Interviewer: A tyrosine on a helix of the target sits among several side chains of our nanobody. The target is a DUF433 domain-containing protein from Cyanophyceae, with this sequence: MALASNGQTAIIRTERGLTIADTRITLYDVMDYLKAQYPPKFIRDAFNFTDAQIHAALSYIETHRTEVESEYQEV

The starting nanobody is: QLQLVESGGGLVQAGGSLRLSCTASGSAQNSGWFRQGPGKEREFVAVIRLNDGKTYYVDSVKGRFTISRDNAKNTLYLQMNSLKSEDTAVYYCAAEIWRYRPQIYWGKGTRVTVSS

Here is the predicted structure of the unmutated complex.
């Protein structure tokens, strides 16, 4: 579980898996772009994320790479 | 399935120009160019959004490359000016269609060789 800088949970687990808080966007949706080598600024804009949201997503993926990769391959 | 066909690659002298084209079998929300140089991973070059025309470029091509699109022809262009030997690569067209998640489609690539 990752927290935003203001103490709110930034990445949460829902029925759809690892999800950016206050959105319906999963980390696996973000992985679709990352695997294709799209730049973070494009990904942020594609999902209408704040800078905090895209940072939290990328940070979580980097620090939990094995878990996220395993779950991504099952989606 | 979206099909993408690139054209316009070739051999060009450093400092020269080329224009790449990519024709799609249908409409896409975002489309762009990636490239893979010898012995390297594929890297992002440029992308343009359908809805507002916003463009994104890798820093190494800013000011030299221009991405554009003709929506009536479902055709994406990359105008490449002031070419350098570092631009030598296979250039791939990419396009995405959104349903409930992005689906990204790739062309087969067109080779660009920049000689000194």
């Amino acid at each position: 579980m990752a927290l935003a800088s203001n103490g709110q949970t930034a990445i949460i687990r829902t029925e759809r898996g690892l999800t950016i808080a206050d959105t319906r966007i999963t980390l696996y949706d973000v992985m679709d772009y990352l695997k294709a080598q799209y730049p973070p600024k494009f990904i942020r804009d594609a999902f209408n994320f704040t800078d905090a949201q895209i940072h939290a997503a990328l940070s979580y993926i980097e620090t939990h790479r094995t878990e996220v990769e395993s779950e991504y391959q099952e989606v | 399935q979206l099909q993408l066909v690139e054209s316009g690659g070739g051999l060009v002298q450093a400092g020269g120009s080329l224009r790449l084209s990519c024709t799609a079998s249908g409409s896409a929300q975002n489309s762009g160019w990636f490239r893979q140089g010898p012995g390297k991973e594929r890297e992002f070059v440029a992308v343009i959004r359908l809805n507002d025309g916003k463009t994104y470029y890798v820093d190494s091509v800013k000011g030299r490359f221009t991405i554009s699109r003709d929506n009536a022809k479902n055709t994406l262009y990359l105008q490449m000016n002031s070419l350098k030997s570092e631009d030598t690569a296979v250039y791939y067209c990419a396009a995405e269609i959104w349903r409930y998640r992005p689906q990204i489609y790739w062309g087969k690539g067109t080779r660009v060789t920049v000689s000194s």

Numbering runs sequentially along each chain, without an antibody scheme. How do the two meet?

Designer: All structures and outcomes here are computed, and none is confirmed by experiment. That tyrosine is target Y33, touched by binder E96, W98, P102 and I104 in the CDR3 loop. Binder N30, V47, R49 and Y56 gather around target F42.

Interviewer: Do Y56->W and P102->S reduce predicted binding?

Designer: Yes, they reduce it. Tryptophan keeps the tyrosine's contacts with target F42 and D45 but loses K41. Serine stays against target Y33 and adds a hydrogen bond to it. Either edit could be responsible, and the starting design remains the incumbent.

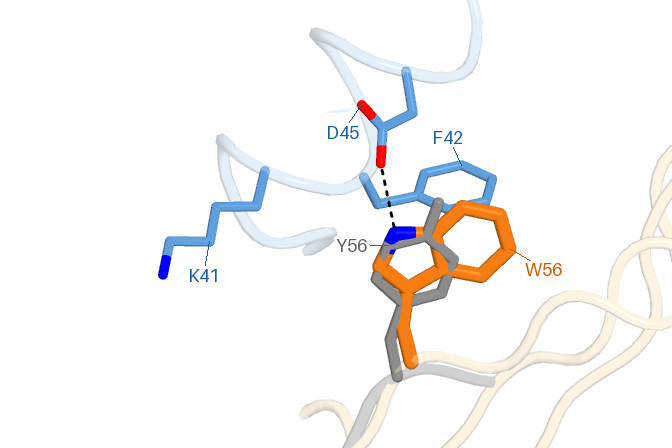
Binder edit Y56->W, with the old side chain gray, the new one orange, and target K41, F42 and D45 blue. Here and below, any dashes link polar atoms that lie close in one sampled model; the text counts only contacts that most of the models share.

Interviewer: Is the variant with E96->D and I104->L predicted to bind more strongly?

Designer: No, it appears to bind more weakly. Both positions lose target Y33, binder W98 loses its hydrogen bond to that ring, and binder W106 leaves target A36. Aspartate may be too short to make the hydrogen bond that glutamate offers Y33.

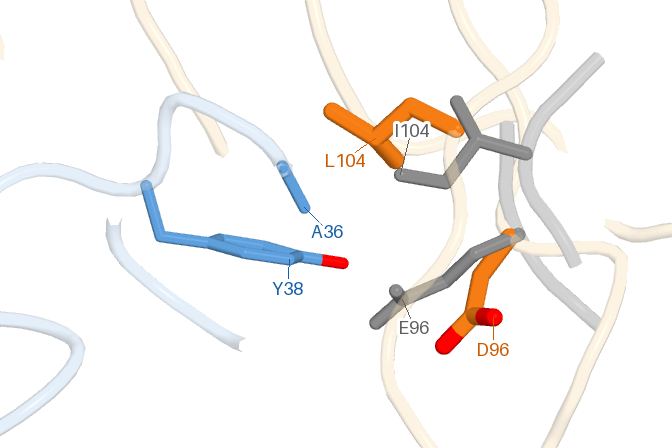
I104->L and E96->D beside target A36 and Y38, with the old binder laid onto the new pose.

Interviewer: After Y56->V, is the nanobody a worse binder than the incumbent?

Designer: Yes, it is predicted to bind far worse. No reliable pose emerges. Tyrosine lies against target K41, F42 and D45 and hydrogen-bonds to D45, so valine probably fails for want of that reach and hydroxyl.

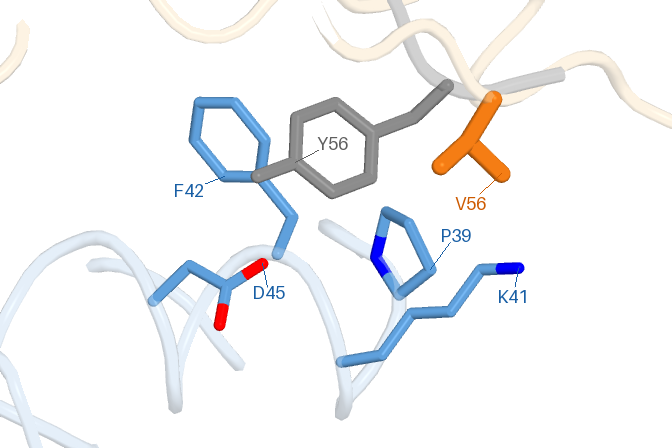
Y56->V with target P39, K41, F42 and D45.

Interviewer: Sort the variant with K54->Y, Y56->M and I104->D: stronger binder, weaker binder or no change?

Designer: Weaker binder, by prediction. Binder Y54 trades lysine's salt bridge with target D45 for a hydrogen bond and touches F42, while binder M56 loses D45. Aspartate gives up isoleucine's contacts with target Y33 and Y38, and the pose shifts. A charge may suit those rings poorly.

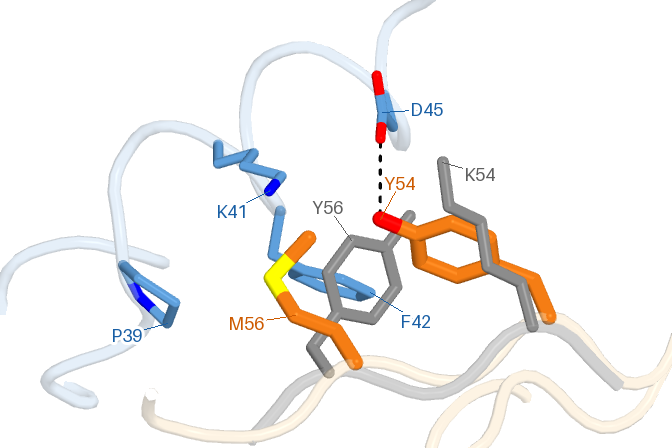
Y56->M and K54->Y with target P39, K41, F42 and D45.

Interviewer: Does V47->F make this a weaker binder?

Designer: Yes, weaker in the prediction. Phenylalanine keeps target F42 and reaches Y38, and binder R101 gains a salt bridge with target D29. These added contacts do not explain the loss.

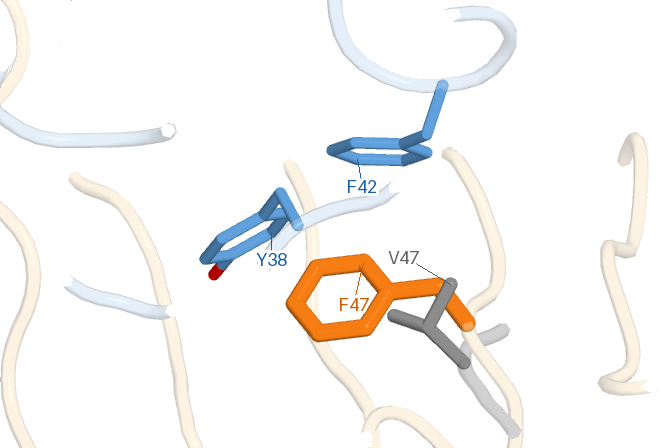
V47->F with target Y38 and F42.

Interviewer: Do E96->K, R101->T and I104->F tighten or loosen the modelled complex?

Designer: They loosen it greatly. Phenylalanine spreads over more of the target helix, but threonine loses the salt bridge to target D32, and binder positions 96 and 98 stop hydrogen-bonding to target Y33. Those polar losses may outweigh the extra packing.

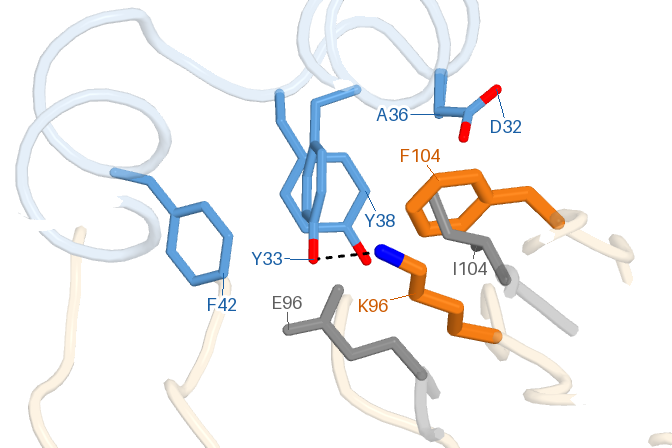
I104->F and E96->K with target D32, Y33, A36, Y38 and F42.

Interviewer: Do E96->Q, W98->Y and Y100->D reduce predicted binding?

Designer: Yes, sharply. Glutamine preserves the hydrogen bond to target Y33, and position 100, previously free, only grazes target R16. Binder Y98 loses tryptophan's contacts with target Y33 and F47 and merely brushes I25. The smaller ring is a plausible cause, though it is not tested alone.

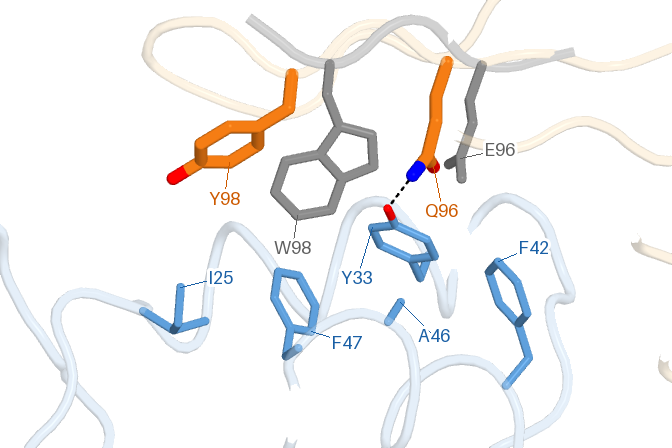
W98->Y and E96->Q with target I25, Y33, F42, A46 and F47.

Interviewer: Is the variant with V47->I, Y56->R and R101->Q predicted to bind more strongly?

Designer: No, it appears to bind far more weakly. Its placement is too uncertain to read contacts from. The edits replace residues that cover target F42 and bond to D45 and D32, so several supports may go at once.

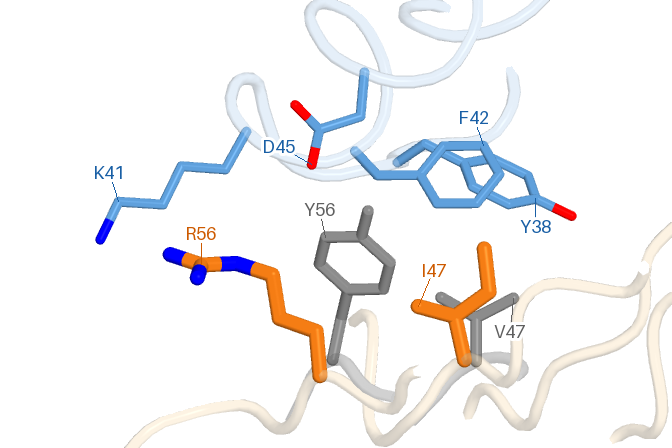
Y56->R and V47->I with target Y38, K41, F42 and D45, the variant laid onto the earlier design's pose.

Interviewer: After P102->V, is the nanobody a worse binder than the incumbent?

Designer: No, it is predicted to bind better. Valine keeps proline's contact with target Y33 and adds D32, while binder E96 gains target F42. A small branched residue without proline's backbone constraint may settle more easily against the helix. This variant becomes the incumbent.

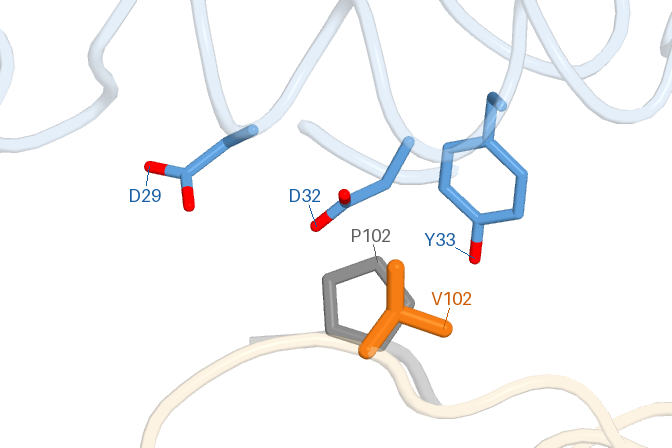
P102->V with target D29, D32 and Y33.

Interviewer: Where does the variant with R49->V, R101->I and I104->Y belong: stronger, weaker or unchanged?

Designer: Much weaker, as computed. It has no dependable pose. The old residues touch target F42, D32, Y33 and Y38. Tyrosine might crowd the last two, but the edits cannot be separated.

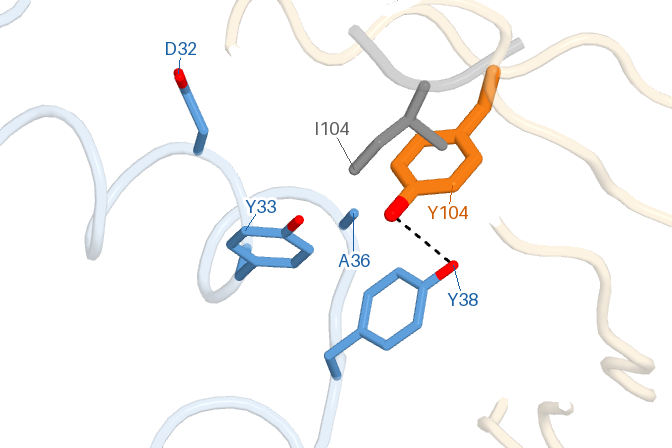
I104->Y with target D32, Y33, A36 and Y38.

Interviewer: Do N30->M, Y56->M and I104->Y make this a weaker binder?

Designer: Yes, predicted binding is far weaker. The new contacts are unknown because the docking is uncertain. Binder N30 and Y56 both meet target F42 in the incumbent, and methionine lacks the hydroxyl that bonds to target D45. The isoleucine against target Y33 and Y38 also goes.

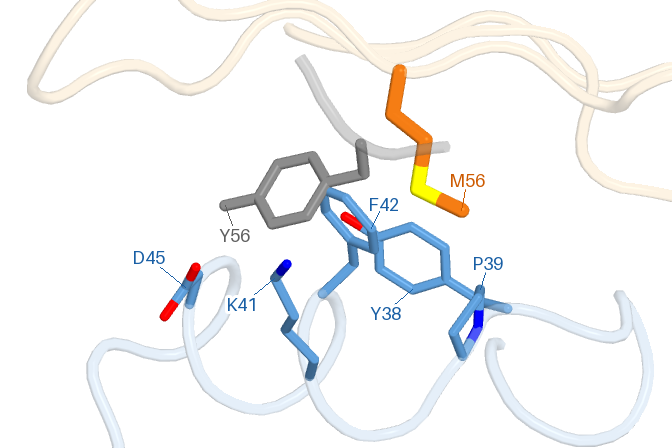
Y56->M with target Y38, P39, K41, F42 and D45.

Interviewer: In the model, do K54->I, V102->E and I104->Q tighten or loosen the complex?

Designer: They loosen it greatly, leaving no trustworthy arrangement. Isoleucine cannot keep the salt bridge to target D45, glutamate may be repelled by target D32, and glutamine puts a polar group where a hydrocarbon meets target Y33 and Y38.

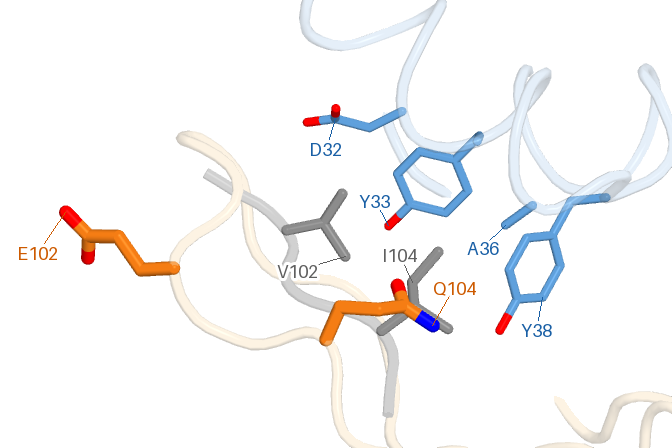
I104->Q and V102->E with target D32, Y33, A36 and Y38.

Interviewer: Do E96->L, V102->T and I104->T reduce computed binding?

Designer: Yes, by a wide margin. Leucine touches the same rings as glutamate but cannot hydrogen-bond to target Y33 and Y38. Binder T104 leaves those tyrosines for target A36, and binder W98 loses target F47. A new backbone hydrogen bond from binder T102 to target D32 apparently does not compensate.

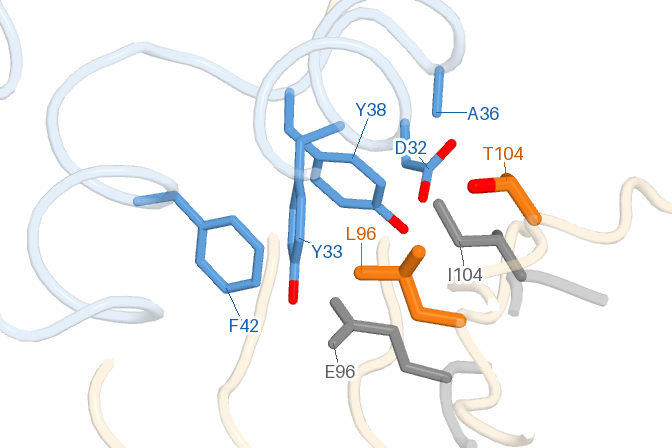
E96->L and I104->T with target D32, Y33, A36, Y38 and F42.

Interviewer: Is the variant with R49->Y and E96->Y predicted to bind more strongly?

Designer: No, it appears to bind much more weakly, and it cannot be placed with confidence. Both old side chains touch target F42, and glutamate also bonds to target Y33 and Y38. There may be too little room for extra rings.

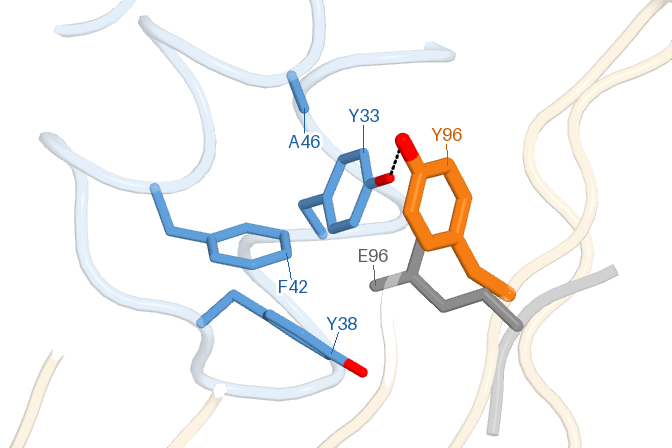
E96->Y with target Y33, Y38, F42 and A46.

Interviewer: After N51->I, E96->S and R101->G, is the nanobody a worse binder than the incumbent?

Designer: No, it is predicted to bind better. Serine keeps the hydrogen bond to target Y33 while releasing Y38 and F42. Glycine gives up the salt bridge to target D32, and position 51 has no stable contact before or after. Binder R49 slips from target F42, W98 trades packing against target Y33 for I25, and binder V102 gains target D29 and F47. Smaller residues may let the loop reseat. All three edits enter the incumbent.

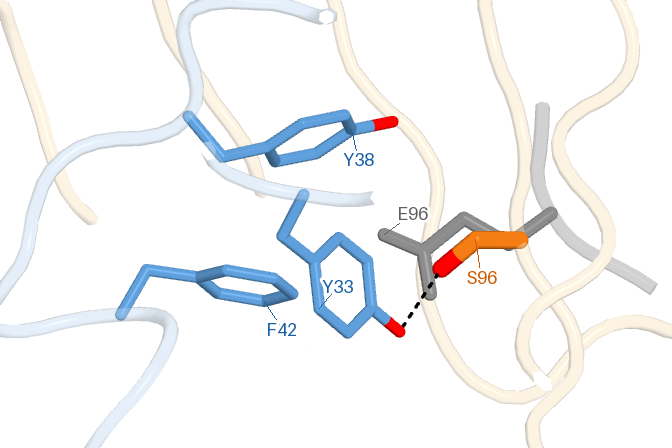
E96->S with target Y33, Y38 and F42.

Interviewer: Sort R49->I with Y100->G: stronger binder, weaker binder or no change?

Designer: Stronger binder, by prediction. Isoleucine rests against target F42 and D45, which arginine only skims. Glycine makes a backbone hydrogen bond to target R16, where tyrosine has no lasting contact. Binder W98 and the backbone of V102 also gain hydrogen bonds to target D29. Closer packing and a more pliable loop may both help, and both edits carry forward.

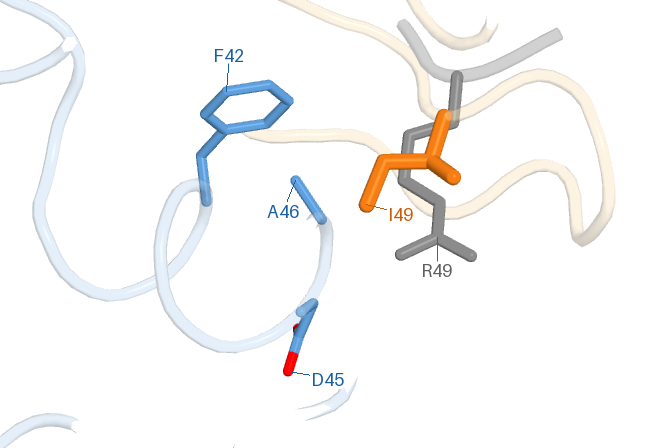
R49->I with target F42, D45 and A46.

Interviewer: Do S96->W, V102->I and I104->V make this a weaker binder?

Designer: Yes, far weaker in the model, with no credible pose. All three old residues touch target Y33. Tryptophan removes serine's hydroxyl and may overfill the space, though the subtler edits could also matter. The incumbent stays.

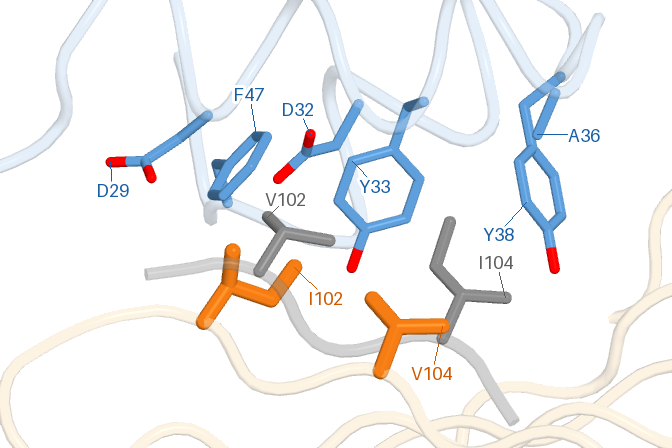
V102->I and I104->V with target D29, D32, Y33, A36, Y38 and F47.

Interviewer: Which design is best overall?

Designer: The one carrying R49->I, N51->I, E96->S, Y100->G, R101->G and P102->V. It is predicted to bind far better than the start, with a confidently modelled interface. Its sequence is: QLQLVESGGGLVQAGGSLRLSCTASGSAQNSGWFRQGPGKEREFVAVIILIDGKTYYVDSVKGRFTISRDNAKNTLYLQMNSLKSEDTAVYYCAASIWRGGVQIYWGKGTRVTVSS

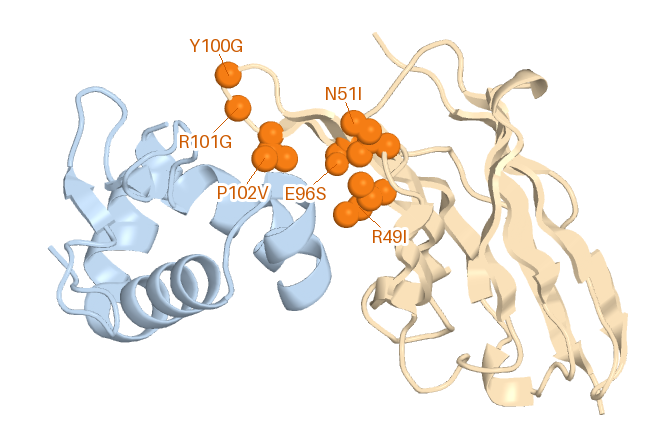
The whole final complex, with the target pale blue, the binder pale orange, and side chains that differ from the start as orange spheres.

Interviewer: What does this target want from a binder?

Designer: The predictions favor close packing around target Y33, Y38 and F42, edged with hydrogen bonds. Against target F42 they favor binder Y56, whose hydroxyl can reach target D45, alongside the aliphatic binder residues V47 and I49. Binder F34 and F44 cover the target loop from Q37 to P39, though neither is varied.

Around target Y33 they favor a small hydrogen-bonding residue at binder 96, valine at 102 and isoleucine at 104. Binder W98 supplies a large ring for target R24, I25 and F47 and bonds to D29. Glycines at binder 100 and 101 may help the backbone approach target R16 and D29, and the salt bridge to target D32 can be spared.

The predictions argue against valine at binder 56 and phenylalanine at binder 47, each tested alone. They also disfavor bulky replacements at 96 and the replacements tried for W98 and I104, although that evidence comes only from combined edits.